# Minibinder replacements against a DinB-like domain-containing protein

The surface covered by the starting binder was largely helical, with a stretch of tyrosines and valines bordered by charged side chains and an aromatic loop. It belongs to a DinB-like domain-containing protein from Chloroflexota. The binder, 72 residues long, met it through an N-terminal loop and its first and third helices.

Target sequence: MNALEVLKYGHLTVLGTVEAVPEHLWDEPDVCGVWPSKGVIAHLASFELAFVDVLIECAGGGPTPYLDAFRAGGSFNDDEVARRLALPPAEVIREYTEAHEHSMDLAREVPRGRWSEPGTLPWYGMEYSLDDLVVYQYYGHKREHTAQIAAFLDRVARGVTVDGTAGRATSQG

Starting binder: MNKEFFESEDEELFVEGYRIAKKTYLSLKKNGTPNPRKKLREIMYKVEEEDPDLFKYVDAQELINLAIEMFD

In silico complex, binder last:
């Protein structure tokens, strides 16, 4: 019953990665698909805002516009990234961080038994509970996307092309 | 089935590995097993030895730590 600690670990991984990105590389493309590092953080910010709405809905509240768009699916990921790409990296980071802090405040109010109660997220899957959502989307998902940024930074530092020759190749042209 | 939330083969391995760790730890605690953290480690490292491909993205140690953190 320590979902808050798992949320914190996922968040700290994002912050550590954000601190590693040099200012001139935030808009360099093709870090995740076509997205630059700023796009990856914008994507995580949109997921954080959706999680705030999940917790608002859990408490019987509303409105939940980010969650509504999130579970409608379709182009949510690309749309939420596209609307943020013109922003400075600092504003994208601030939006992510503020959403995370808001989610932590709401998460502290979730009753203990509610975290493991299955079937409370029908849009995610009837077999899943809030603790599953946290581990998969707010730890594992963050781990994967921050690893994409780290891999990009490693390629830049070594001067290796991104076309699948990434890694420890140093004598290739 | 919510494919849009599980975007990669690596996420699917993570989900499968964590599900094993969660189910195992909750069962050990429900059954009153002595030293359930130690027993979880023993079981998960054995699973890793028997099916190393399942743990090629996220190793057993990380999944053990997540299950303990979440449910302690």

All structures and binding effects here were computed rather than measured, and they may be mistaken. Each design was made from the current lead, the best design up to that point, and compared with it. Replacements always refer to the binder.

## F5Y + D10Q + E69T

Binder F5, in the N-terminal loop, lay against target F70, W123 and Y124, while D10 in helix 1 had no lasting contact. E69 in helix 3 rested on target N2, E5, V6 and Y9, close to the like charge of E5. The predicted effect of the three replacements on binding was favorable, and this design became the current lead.

Y5 kept the aromatic contacts and a backbone hydrogen bond to target Q137. Q10 reached target E144, and T69 met target M1 and formed a backbone hydrogen bond with target N2. Shedding acidic groups near target glutamates plausibly helped, though no replacement was isolated.

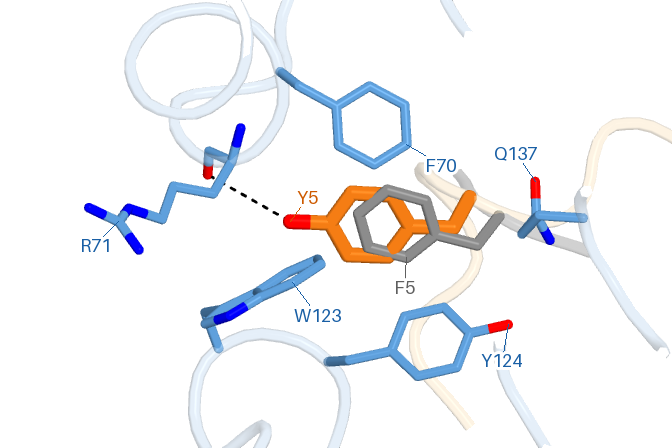
F5Y near target F70, R71, W123, Y124 and Q137, with the old side chain gray, the new one orange and target residues blue. Only one of the repeated predictions is pictured each time, with dashes for its possible hydrogen bonds; only those that persist from model to model count as bonds in the text.

## M70L

Binder M70, late in helix 3, sat against target A3, V6 and D131. Grafting M70L onto the current lead loosened its predicted grip.

Leucine retained target A3 and V6 but lost D131, while binder R19 gained a hydrogen bond to target Y128. The longer, more flexible methionine probably spanned this site better than a branched side chain.

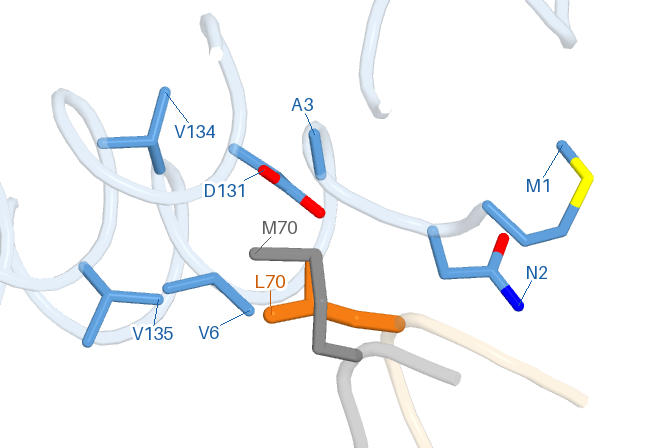
M70L beside target A3, V6, D131 and their neighbors.

## V15D + E62N + M70R

Binder V15 in helix 1 touched target Y136. In helix 3, E62 had a hydrogen bond to target Y139 and a salt bridge with R143, and M70 occupied the site at target A3, V6 and D131. This variant's modelled binding fell far below the current lead's.

No reliable pose emerged. Placing charges at two nonpolar contacts while removing a salt bridge could explain the result, but the shares are unknown.

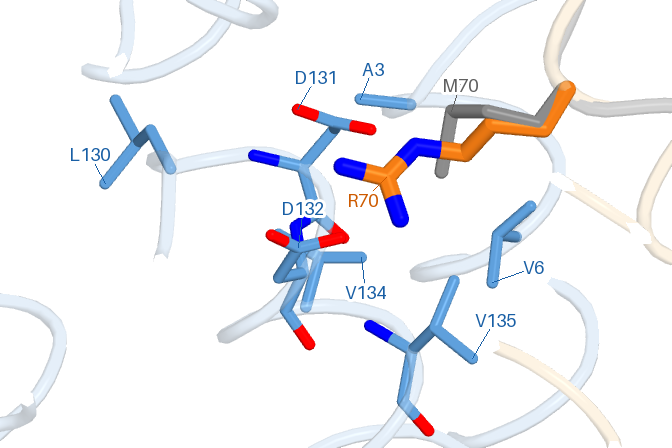
M70R laid onto the earlier pose, near target A3, V6, D131 and V135.

## F71H

Binder F71, at the end of helix 3, leaned on target D131. F71H was expected to leave affinity about the same, so the current lead stayed.

Histidine only grazed target N2 and D131, and binder M70 picked up target V134. The phenyl ring's contact therefore seemed dispensable, at least with another ring in its place.

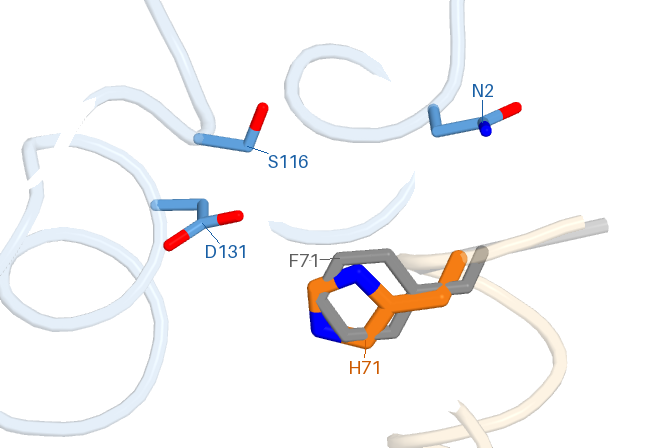
F71H with target N2, S116 and D131.

## E62G + F71W + D72L

Binder E62 engaged target Y139 and R143, F71 touched target D131, and the terminal D72 brushed target M1 and R112. The computed verdict on binding was strongly unfavorable.

W71 spread across target M1, S116 and D131, and L72 skimmed target N2, but G62 held nothing. Losing the salt bridge and putting flexible glycine into a helix probably outweighed the larger ring, although losing D72 may also have mattered.

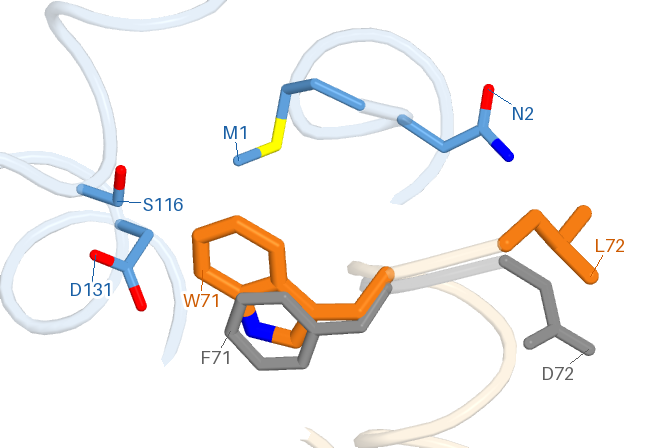
F71W and D72L near target M1, N2, S116 and D131.

## F6H + F14E

Binder F6, in the loop, lay on target Y124 and Y136, and F14 in helix 1 covered target V135, Y136, Y139 and G140. Introducing this pair greatly weakened the current lead's predicted hold.

H6 had no persistent contact, and E14 scarcely reached target V135, Y139 and G140. New contacts from binder Y18 and K22 to target D131, and from F71 to target S116, did not compensate. A carboxylate was probably a poor substitute for a ring on this largely nonpolar patch.

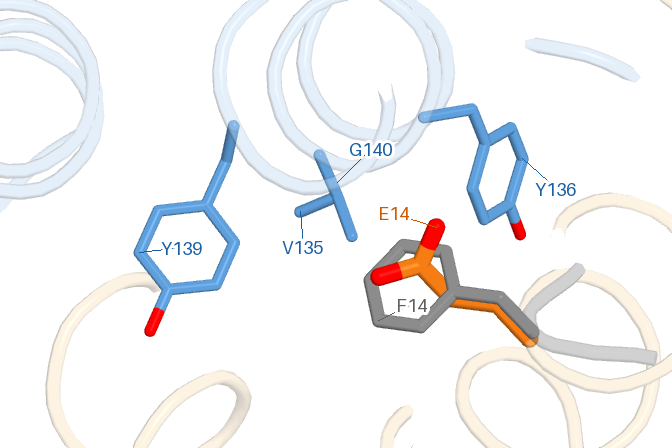
F14E facing target V135, Y136, Y139 and G140.

## E7D + E62D + F71V

Binder E7, in the loop, had no stable partner in the current lead, whereas E62 engaged target Y139 and R143 and F71 met target D131. In predicted binding, the variant trailed the current lead by a wide margin.

D62 preserved the salt bridge but lost the hydrogen bond to target Y139, and neither D7 nor V71 made lasting contact. Binder K22 also lost its bonds to target S129 and D131. Charge alone may be insufficient at position 62, with glutamate's extra reach also useful, but the accompanying replacements leave that open.

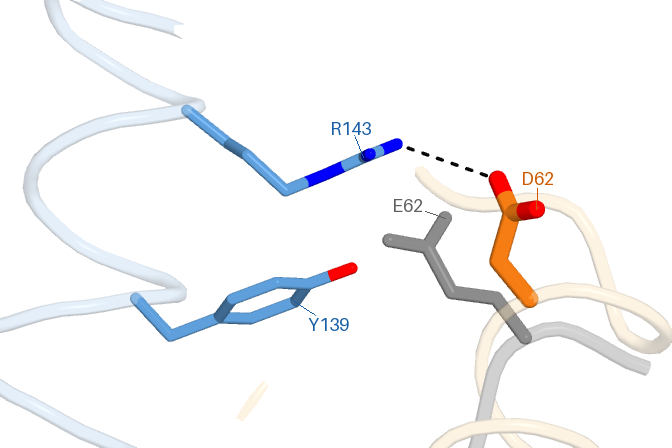
E62D beside target Y139 and R143.

## D72W

Binder D72, the last residue, made only glancing contact with target M1 and R112. D72W was expected to lower affinity sharply.

Tryptophan merely brushed target N2, and binder E62 lost its hydrogen bond to target Y139. The bulky ring may have disturbed the seating of helix 3, but these small contact changes do not explain so large a drop.

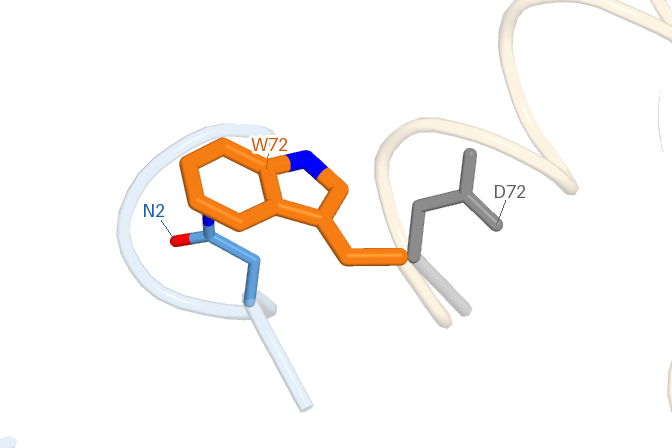
D72W near target N2.

## I68P

Binder I68 lay within helix 3 and had no consistent contact with the target. The prediction for its replacement by proline was strongly unfavorable to binding.

The variant could not be placed on the target with confidence. Proline lacks the amide hydrogen needed within a helix, so it probably distorted the segment carrying binder L66, T69 and M70.

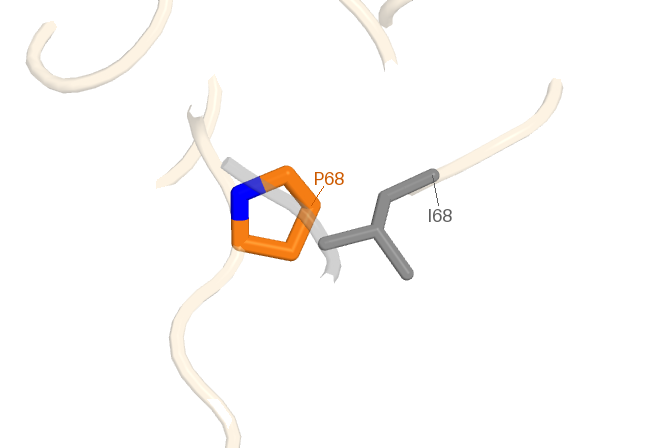
I68P laid onto the earlier pose, with no target residue close enough to draw.

## E11P + M70L

Binder E11 in helix 1 pressed against the like-charged target E144, and M70 touched target A3, V6 and D131. Adding both replacements to the current lead made its modelled grip much looser.

The pose shifted. P11 still met target E144, while L70 again lacked target D131, though it made a backbone hydrogen bond to target N2. Binder R19 gained target Y128, and K22 lost target S129. Since M70L alone had cost less, proline probably added a penalty, perhaps by altering the start of helix 1.

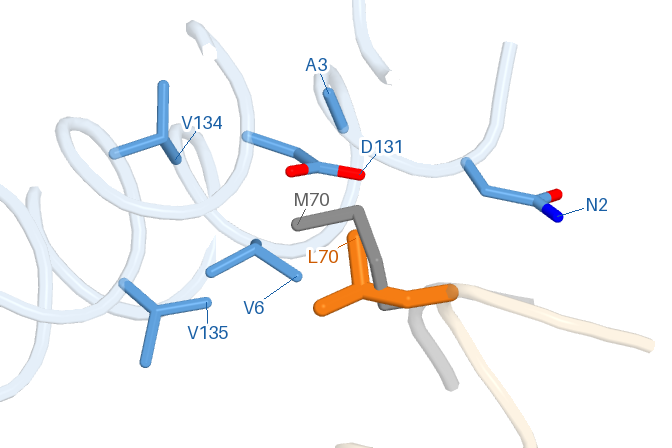
M70L in the double variant, near target N2, A3, V6 and D131.

## E11A

This design changed only binder E11, whose carboxylate sat beside that of target E144. Its predicted binding outperformed the current lead's, and E11A was carried forward.

Alanine made only faint contact with target E144, and binder Y57 gained a backbone hydrogen bond to target R143. The likely benefit was relief of charge repulsion by a small residue that, unlike proline, readily fits a helix.

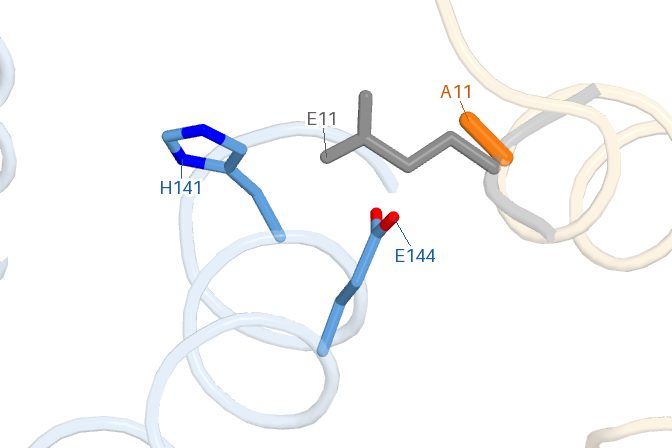
E11A beside target H141 and E144.

## F14I + Y57F + F71I

Binder F14 covered target V135, Y136, Y139 and G140, the loop residue Y57 had its backbone bond to target R143, and F71 now only grazed target D131. Together, the replacements were expected to lower affinity.

I14 retained only target Y139. F57 kept the backbone bond, and I71 formed one to target R112. In a shifted pose, binder F6, A11 and E12 made new contacts with target Y136, while Y5 lost target Y124 and Q137. Isoleucine probably could not cover the area that the flat ring had.

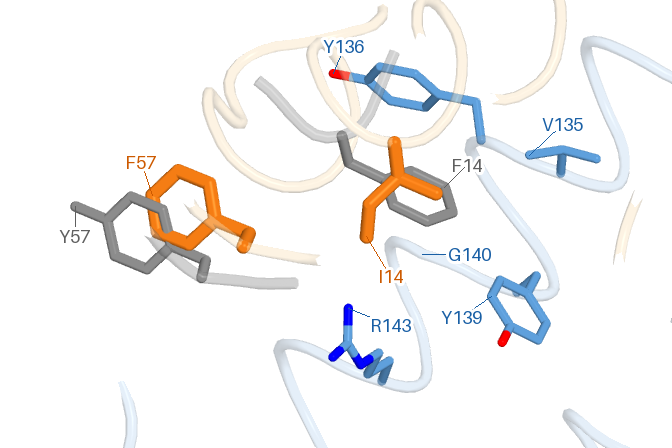
F14I and Y57F with target V135, Y136, Y139, G140 and R143.

## Y5F + F14A

Binder Y5 sat among target F70, W123 and Y124 with a backbone bond to Q137, and F14 lay across the patch from target V135 to G140. The computed effect of this pair on binding was unfavorable.

F5 kept only target F70 and W123, and A14 only target Y139. Binder A11 gained target Y136 and G140, but F6, Y18 and Y57 each lost a contact. Lost bulk at position 14 was a likely cause, and the role of the Y5 hydroxyl remained unresolved.

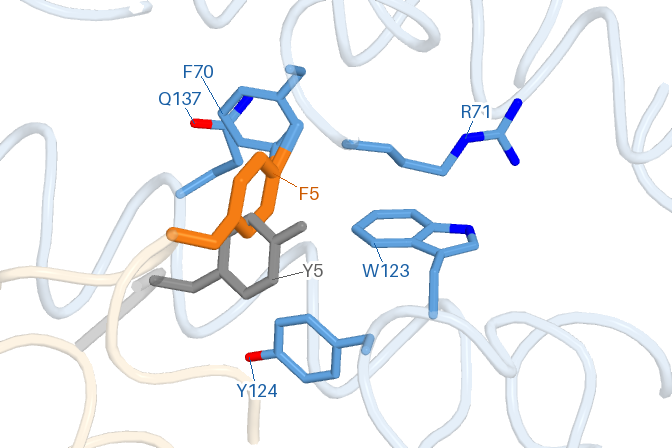
Y5F among target F70, R71, W123, Y124 and Q137.

## Y5I + Q10K

Binder Y5 occupied the aromatic cluster of target F70, W123 and Y124, and Q10 rested on target E144. Grafting on these replacements severely loosened the predicted grip.

I5 touched only target Q137. K10 stayed against target E144 without forming a salt bridge, and binder F6, Y57 and E62 each lost a contact. Since both phenylalanine and tyrosine had reached the cluster, position 5 probably needed a ring, though lysine's part was not separated.

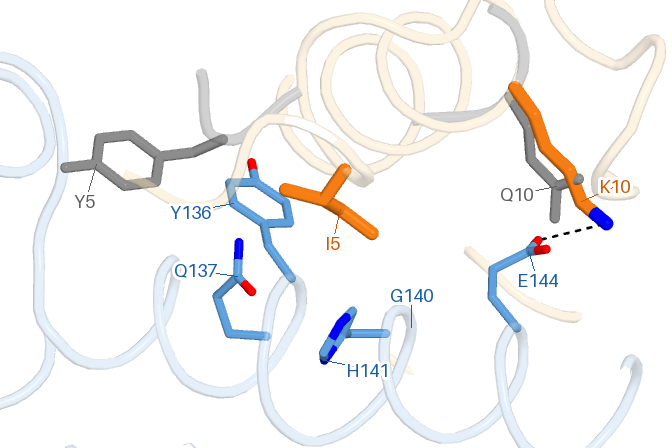
Y5I and Q10K near target Y136, Q137 and E144, with the old binder laid onto the new pose.

## E4K + F71A

Binder E4, in the N-terminal loop, brushed target G73, and F71 lightly touched target D131. The variant's modelled binding underperformed the current lead's.

K4 found no lasting partner, and A71 just reached target N2. Binder M1, N2 and E7 gained target Y128, Y124 and H43, respectively, but binder F14 and Y18 lost target Y136, and Y5 lost target Q137. The cost may have come from this rearrangement, which cannot be assigned to either replacement.

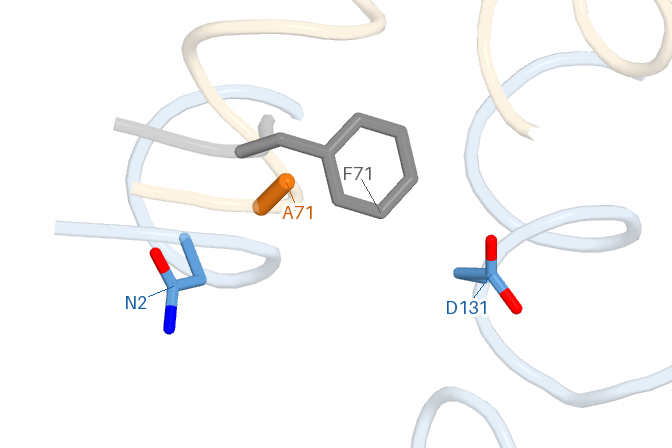
F71A near target N2 and D131.

## Y57Q + L66I

Binder Y57 made its backbone bond to target R143, and L66 in helix 3 nestled against target V6, V135 and Y139. This combination was expected to reduce affinity.

Q57 lost its contact, and I66 kept target V135 and Y139 but not V6. Binder Y18 gained a hydrogen bond to target D131, while F6 lost target Y128 and Q10 lost target E144. Leucine's shape may have bridged the target's helices better, or tyrosine may have steadied the binder's loop.

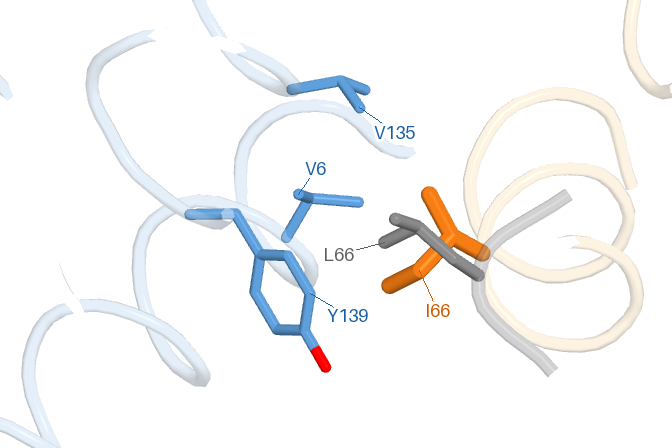
L66I beside target V6, V135 and Y139.

## F6I + E12L

Binder F6 lay against target Y124, Y128 and Y136, while E12 in helix 1 had no enduring contact. The predicted effect on binding was favorable, and this design became the current lead.

I6 and L12 each only grazed target Y136. Binder M1 settled against target Y124 and Y128, adding a backbone hydrogen bond to the latter, although Y5 lost its bond to target Q137, and F14 and Y18 lost target Y136. The smaller residue at position 6 may have made room for binder M1, and removing another acid may have suited this acidic target. Neither replacement was tested alone.

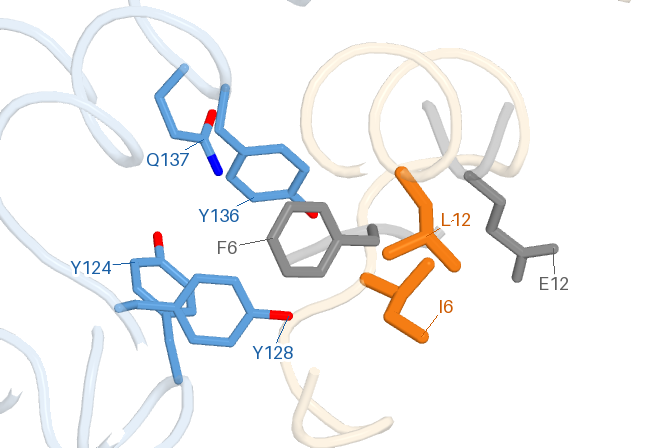
F6I and E12L with target Y124, Y128, Y136 and Q137.

## The resulting design and what the target favors

The best design overall carried F5Y + F6I + D10Q + E11A + E12L + E69T. Its predicted binding was far better than the starting binder's, and its interface was modelled with confidence.

Final binder: MNKEYIESEQALLFVEGYRIAKKTYLSLKKNGTPNPRKKLREIMYKVEEEDPDLFKYVDAQELINLAITMFD

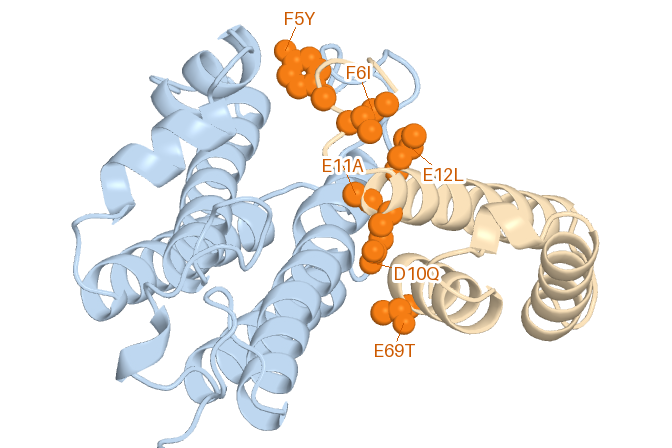
The final complex, with the target pale blue, the binder pale orange and the side chains that differ from the start as orange spheres.

The predictions favored an aromatic ring at binder position 5 for target F70, W123 and Y124, and phenylalanine at 14 for target V135, Y139 and G140. Leucine at 66 and methionine at 70 suited the surface around target V6. Position 6 could do without its ring in a design where binder M1 covered the nearby target tyrosines, and position 71 tolerated histidine. Much of this evidence came from combined replacements, with the preference for M70 over leucine directly isolated.

Around that core, the models favored complementary charges: binder E62 against target R143, K22 against target D131 and D132, and, in the final complex, R19 against target D132. Near target E144 they favored uncharged residues, most clearly alanine at binder position 11. They argued against acids facing the target's glutamates, charges on its nonpolar patches, shortening E62, proline in the contacting helices and a bulky ring at position 72.